Refining a minibinder against a phasin domain-containing protein

The target was a phasin domain-containing protein from Gammaproteobacteria, and the sequence used may represent just one domain of it. Its binding site was mostly helical, mixing aromatic and aliphatic side chains with polar ones. Nothing here rests on a binding measurement, as all structures and outcomes were predicted.

Target sequence: MENQIIDQLTAATSKSYETMKDLGDINTSALRKITDLQFNFITKNVESGIEQANSLNSKKDAKDIFASSAEFVSDYNEKIIDFTSQTVEILNQSRDEATSLFEKAIATKAAPAKKPAKAKAKTAKPAARKAARKAA

Starting binder, 86 residues: SPSSSLLVQVFLFIAGIALIVLTEVLKVLERPEVVVEIASIVKEAMHSAGRSVAERTDDPEEREEVEAGVREFDEAVDQAVRDKLS

Predicted structure:
């Protein structure tokens, strides 16, 4: 259990670092803050998730199990939203570095043939489907 | 677009973290039907998030990258369920 978590944290940290380096120069402070945030998120949410899973294991009524499963997913989504918000805040605090990353990303588009979205894929997207579900 | 590329990278990063957490939680669940139900709900949530990101992505290559990430997430979740229930 602990060794697997350490390996997973190491892999996620390496992928995050590689991604940020590929997009350009990033302030070392911002990268450290995101890495710390990542470890904290994983540790807290594994612990919370295990506690909720133990609660599900103790339930006997199918209706209670369904309700608790929905609560688990809702709680998890909330924590992902918090993590995303905190990551965005760190990037905003490193605004000069983000601007430099943007300029470097533009410069690299000359090598890859990245294009605007194709017209046929543009609005067939189920945005109306998402809105209909939201309106309920 | 640079803002689109960042959104895609953040989405794929978050999906990887979510998979790590889910995999650890599935190890603790004792009932096969609960394991399958949780995995199904999480996959549906990731599909919904992926569609939202893809709608905001102009570049076809970036859109494909999002869709591929969702497929990889599905496959990894399915594998985690198989490993748990084997």

The binder's first helix made most of the starting interface. Its I17 lay against target Q38, F41 and I42, its V21 against target N45, V46 and Y76, and its V25 against target G49 and F72. The following loop hydrogen-bonded to target N57 and K59, and the second helix reached target F72 and V73. A script chose the edits, and each candidate was built from the running best and compared with it.

In terms of predicted binding, P2V/P60F was a step backward from the starting design. Neither binder proline, in the first and third helices respectively, had a steady target contact, yet the candidate could not be placed confidently on the target. The contacts did not explain why, and the edits were dropped.

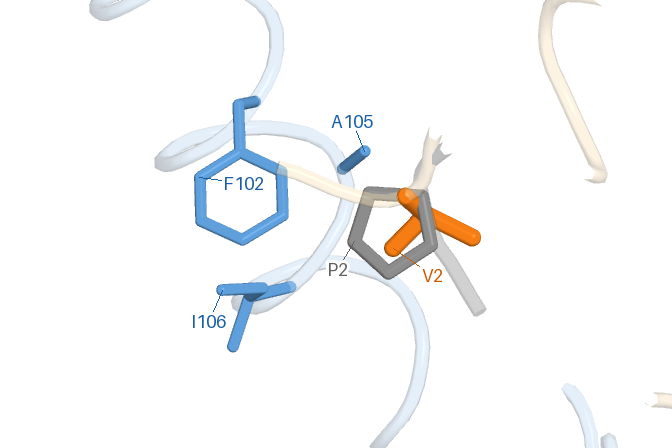
P2V is laid onto the earlier pose near target F102, A105 and I106, with the old side chain gray, the new one orange and target residues blue. Here and below, any dashes link polar atoms that lie close in one sampled model; some don't hold up in repeat predictions, and the text doesn't count them.

The S5I/V21L substitutions reduced predicted affinity and were discarded. Binder S5 had no lasting contact, whereas V21 sat amid target N45, V46 and Y76. No reliable pose emerged. The longer leucine may have crowded that space, though it was not tested alone.

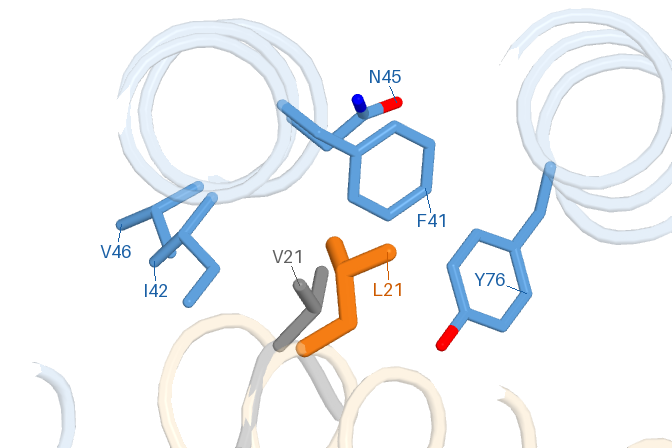
V21L is laid onto the earlier pose among target F41, I42, N45, V46 and Y76.

For L22A, computed affinity went down, so leucine stayed. This first-helix residue had only grazed target Y76, but with alanine the binder's placement became uncertain. So light a contact hardly explained the loss; perhaps leucine also supported the binder's own fold.

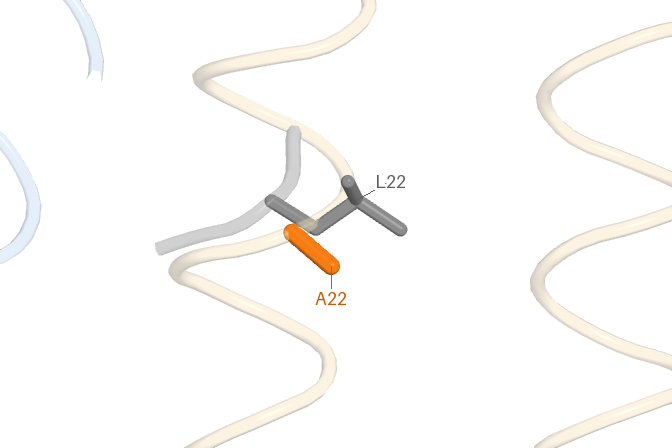
L22A is shown with no target residue close enough to draw.

Next came F13L/T23L, which enhanced predicted binding and became the running best. In the first helix, F13 had rested against target S16 and Q38, while L13 lightly brushed these and target T13, I34, F83 and T87. Binder L23 just reached target I5, where threonine had made no steady contact. The pose shifted, bringing binder Q9, A18 and L22 against target M20, I80 and Y76, respectively. Removing the rigid ring may have let the helix settle, but neither edit could be credited alone.

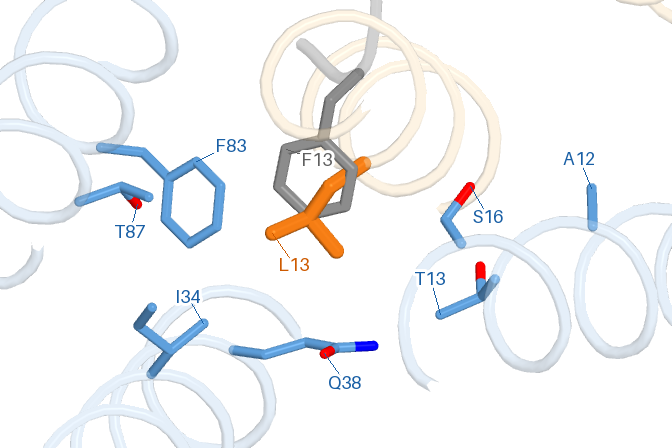
F13L is shown with target T13, S16, I34, Q38, F83 and T87.

In modelled binding, I14T/V25I/S52R improved on the running best, and all three edits were carried forward. Binder T14 exchanged isoleucine's packing against target F83 and T84 for a hydrogen bond to T84, a natural partner for its hydroxyl. Binder I25 still met target G49 and F72, and its extra carbon plausibly filled space beside the glycine. In the second helix, S52 had skimmed target K134, while R52 found no steady partner. The separate contributions remained unknown.

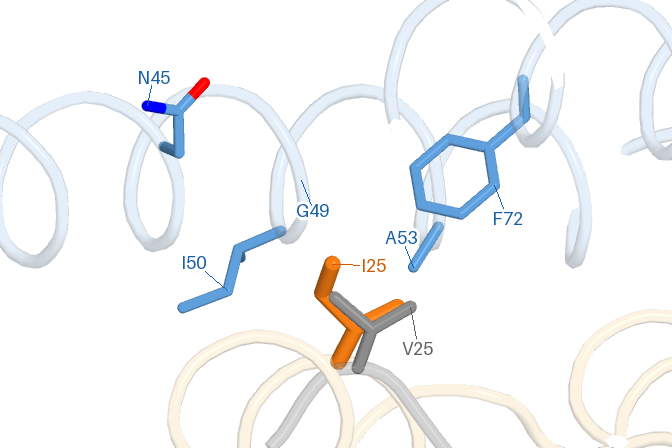
V25I is shown with target N45, G49, I50, A53 and F72.

The I25F substitution sharply reduced predicted affinity and was rejected. Isoleucine had fitted against target G49 and F72, but phenylalanine left no dependable pose. Since both valine and isoleucine had been accommodated, the space probably suited a branched aliphatic group and was too tight for a ring.

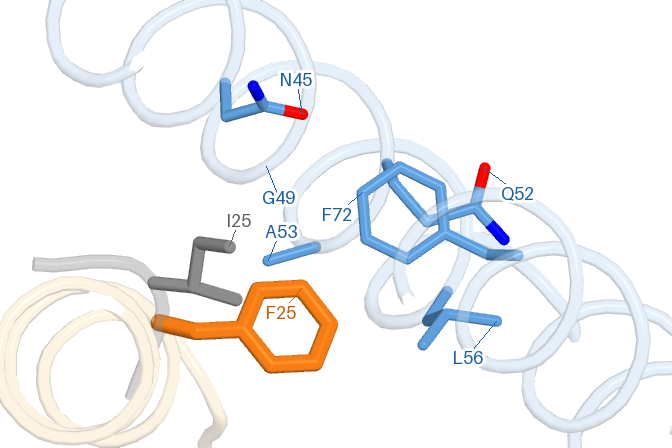
I25F is shown with target N45, G49, Q52, A53, L56 and F72.

With I41L, computed affinity went up, giving a new running best. This second-helix position leaned on target V73 both before and after, but binder I38 now regained packing against target S69, and binder V42 joined in on V73. Leucine has the same atoms as isoleucine and branches farther from the backbone, which may have let the neighboring side chains come closer.

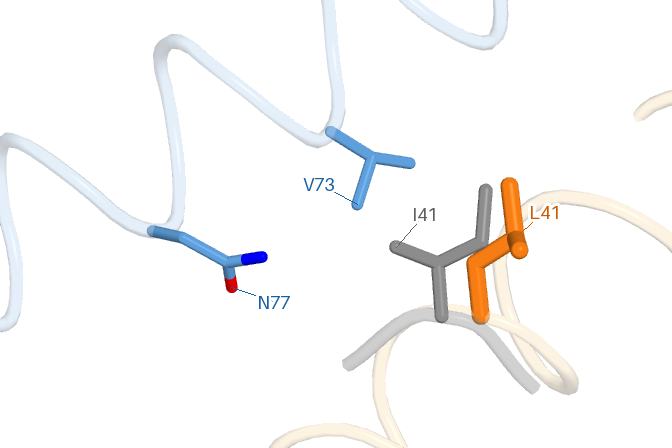
I41L is shown with target V73 and N77.

When I17M/R31N was examined, predicted binding was greatly diminished, and neither edit was kept. Binder M17 retained isoleucine's partners, target Q38, F41, I42 and F83. In the loop, R31 had hydrogen-bonded to the backbone of target L56, N57 and K59 and lain against I65, whereas N31 only brushed N57 and I65. Asparagine was probably too short to replace arginine there. Binder E37 gained target F66, while binder V21 lost target I42.

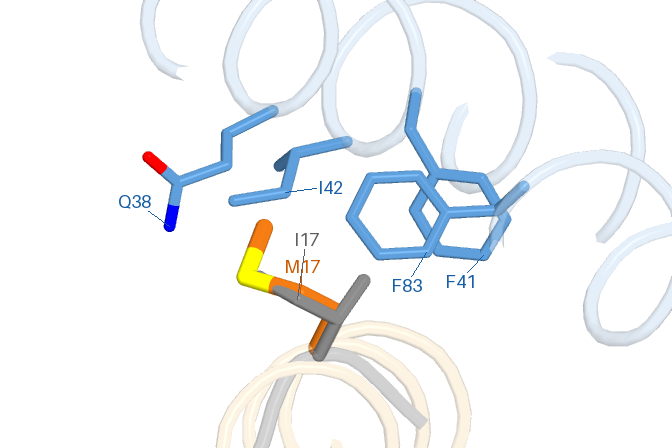
I17M is shown with target Q38, F41, I42 and F83.

In terms of predicted binding, E33I/A49Q was neither a clear gain nor a clear loss, so the running best stood. Both second-helix positions had lacked steady contacts; now I33 met target F66 and Q49 grazed target I80. As the pose shifted, binder V34 and E37 gained target L56 and F66, respectively. However, binder Q9 left target T19 and M20, and binder R31 lost its bond to target L56. The changes may have cancelled out.

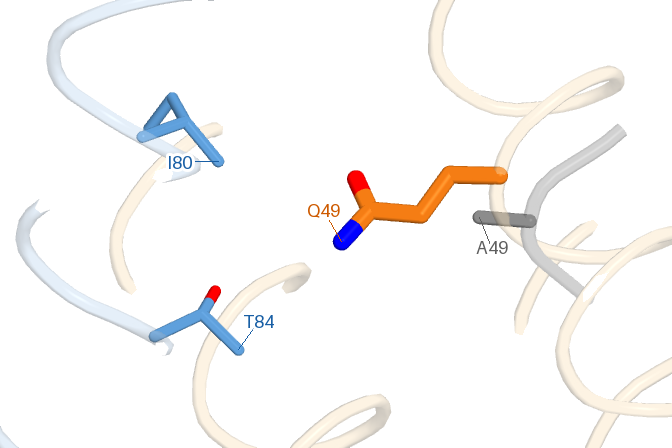
A49Q is shown with target I80 and T84.

The A18W/E24K/A45Y substitutions severely reduced expected affinity and were dropped. Binder A18 had nestled against target I80, with a backbone hydrogen bond to target Y76. Binder E24 had lain on target V46, and A45, in the second helix, had skimmed target N77. The candidate had no trustworthy pose. Large rings in place of alanines could have held the helices apart, although the charge reversal might also have mattered.

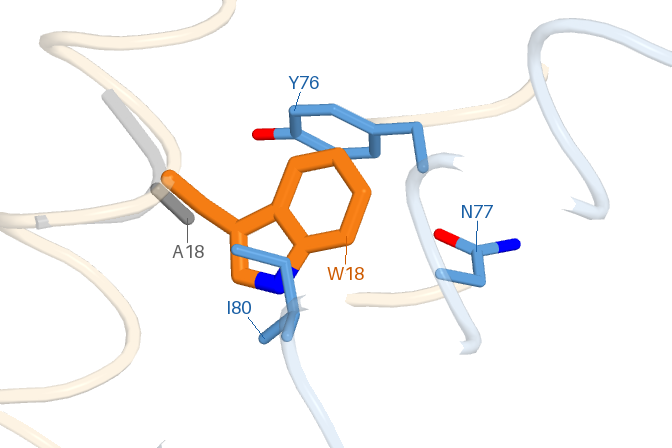
A18W is laid onto the earlier pose beside target Y76, N77 and I80.

For L29I/E30K/R56K, computed affinity fell, and the edits were set aside. In the binder's loop, L29 had reached target A53 and L56, while I29 reached only A53. Binder K30 preserved glutamate's packing and backbone hydrogen bond with target N57, and binder position 56 had no steady contact either way. The lost hydrophobic contact was a plausible cause, though not an isolated one.

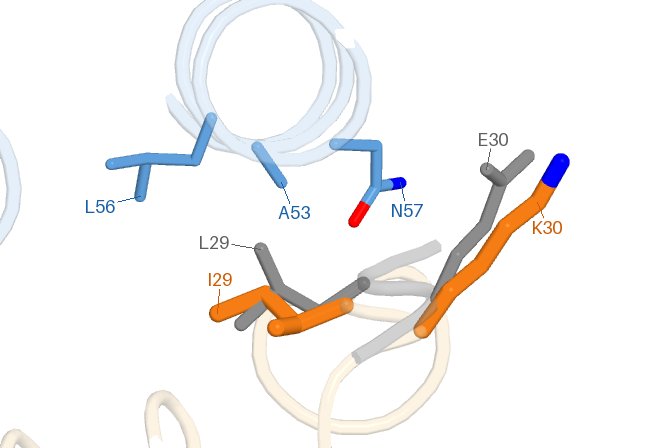
L29I and E30K are shown with target A53, L56 and N57.

Next came V10N/L13F, which greatly diminished predicted binding and was not retained. In the first helix, V10 had pressed against target T87 and V88. N10 instead hydrogen-bonded to target Q38 and T87 and lay against F83 and T87, while the restored binder F13 met target Q38 and I42. In the shifted pose, binder S3, L7 and T14 gained packing, but the T14 bond to target T84 disappeared, as did binder Q9's contact with target M20 and binder I17's with target Q38. The new hydrogen bonds apparently did not repay the disruption.

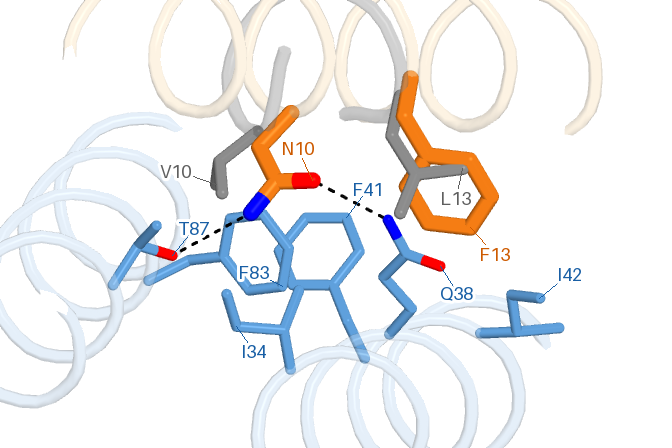
L13F and V10N are shown with the old binder laid onto the new pose, near target Q38, I42, F83 and T87.

In modelled binding, V34A/A49Q/R56K was about level with the running best, which stayed in place. In the second helix, A34 settled against target L56, which valine had only brushed. Binder Q49 again grazed target I80, and K56 had no steady partner. The pose moved, bringing binder E33 against target I65 and F66, and binder E37 against F66. Binder Q9, L22 and R31 lost their links to target M20, Y76 and L56, respectively, suggesting another even trade.

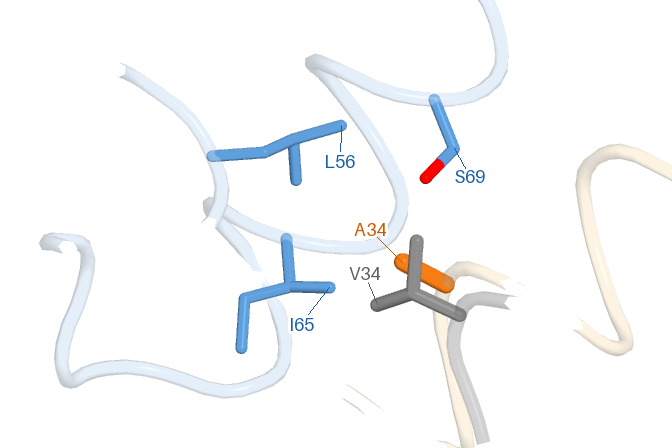
V34A is shown with target L56, I65 and S69.

The I17M substitution alone reduced predicted affinity, so isoleucine remained. Both side chains met target Q38, F41, I42 and F83, so the contacts offered no explanation, although flexible methionine may cost more to hold in place. The loss was smaller than with I17M/R31N, implying that removing the binder's arginine had done additional harm.

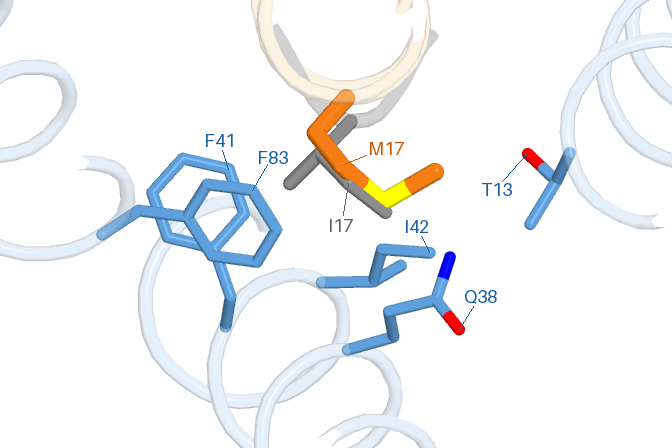
I17M is shown with target T13, Q38, F41, I42 and F83.

With V53L, computed affinity was essentially flat, and the edit was not adopted. Neither side chain at this second-helix position steadily engaged the target. Binder Q9 lost target T19 and M20, suggesting that those contacts contributed little.

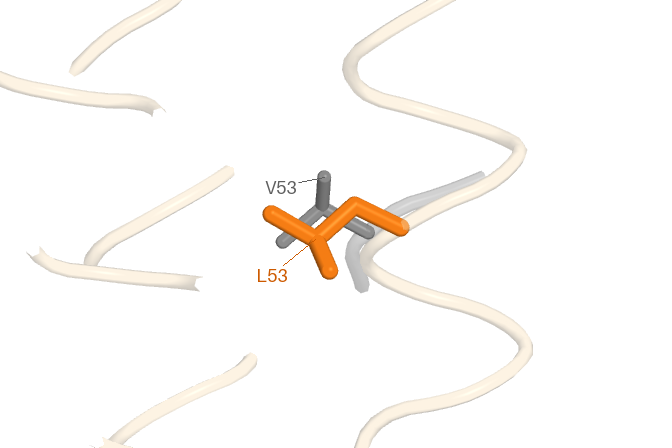
V53L is shown with no target residue near enough to draw.

When S3A/L12I/E65S was examined, predicted binding was largely unaffected, and the running best was kept. Binder positions 3 and 65, in the first and third helices, had no steady contact before or after. L12I removed only a glancing touch with target S16, consistent with a peripheral position.

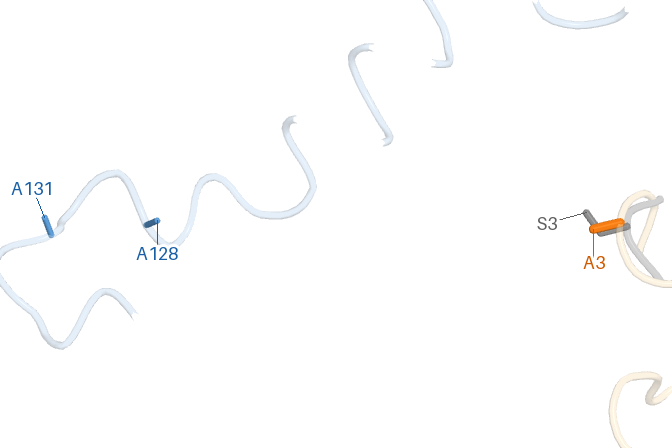
S3A is shown with target A128 and A131.

The best design overall carried F13L/I14T/T23L/V25I/I41L/S52R. It was predicted to bind far better than the starting design, with a confidently modelled interface.

Final sequence: SPSSSLLVQVFLLTAGIALIVLLEILKVLERPEVVVEIASLVKEAMHSAGRRVAERTDDPEEREEVEAGVREFDEAVDQAVRDKLS

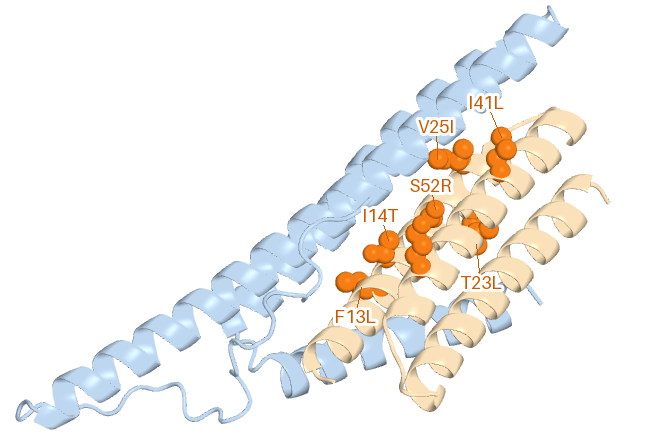
The whole final complex is shown with the target pale blue, the binder pale orange and the side chains that differ from the start as orange spheres.

For this target, the predictions favored a first helix presenting moderately sized aliphatic side chains. Binder I17 lay against target F41, I42 and F83, binder V21 against target V46 and Y76, binder L22 against target Y76, and binder I25 against target G49 and F72. The favored helix also kept V10 and a small A18, and had leucine at 13 and a threonine at 14 that hydrogen-bonded to target T84, although these positions were tested only in combinations. Beyond it, the predictions favored binder L29 against target A53 and L56, a long hydrogen-bond donor, R31, reaching the target backbone around N57, and binder L41 against target V73.

They disfavored an aromatic ring at binder position 25, methionine at 17 and alanine at 22. With less certainty about the individual edits, they also disfavored shortening R31, enlarging A18, V21 or A45, and pairing a polar residue at 10 with phenylalanine at 13. New contacts near target F66 brought no predicted benefit when established ones were lost in exchange.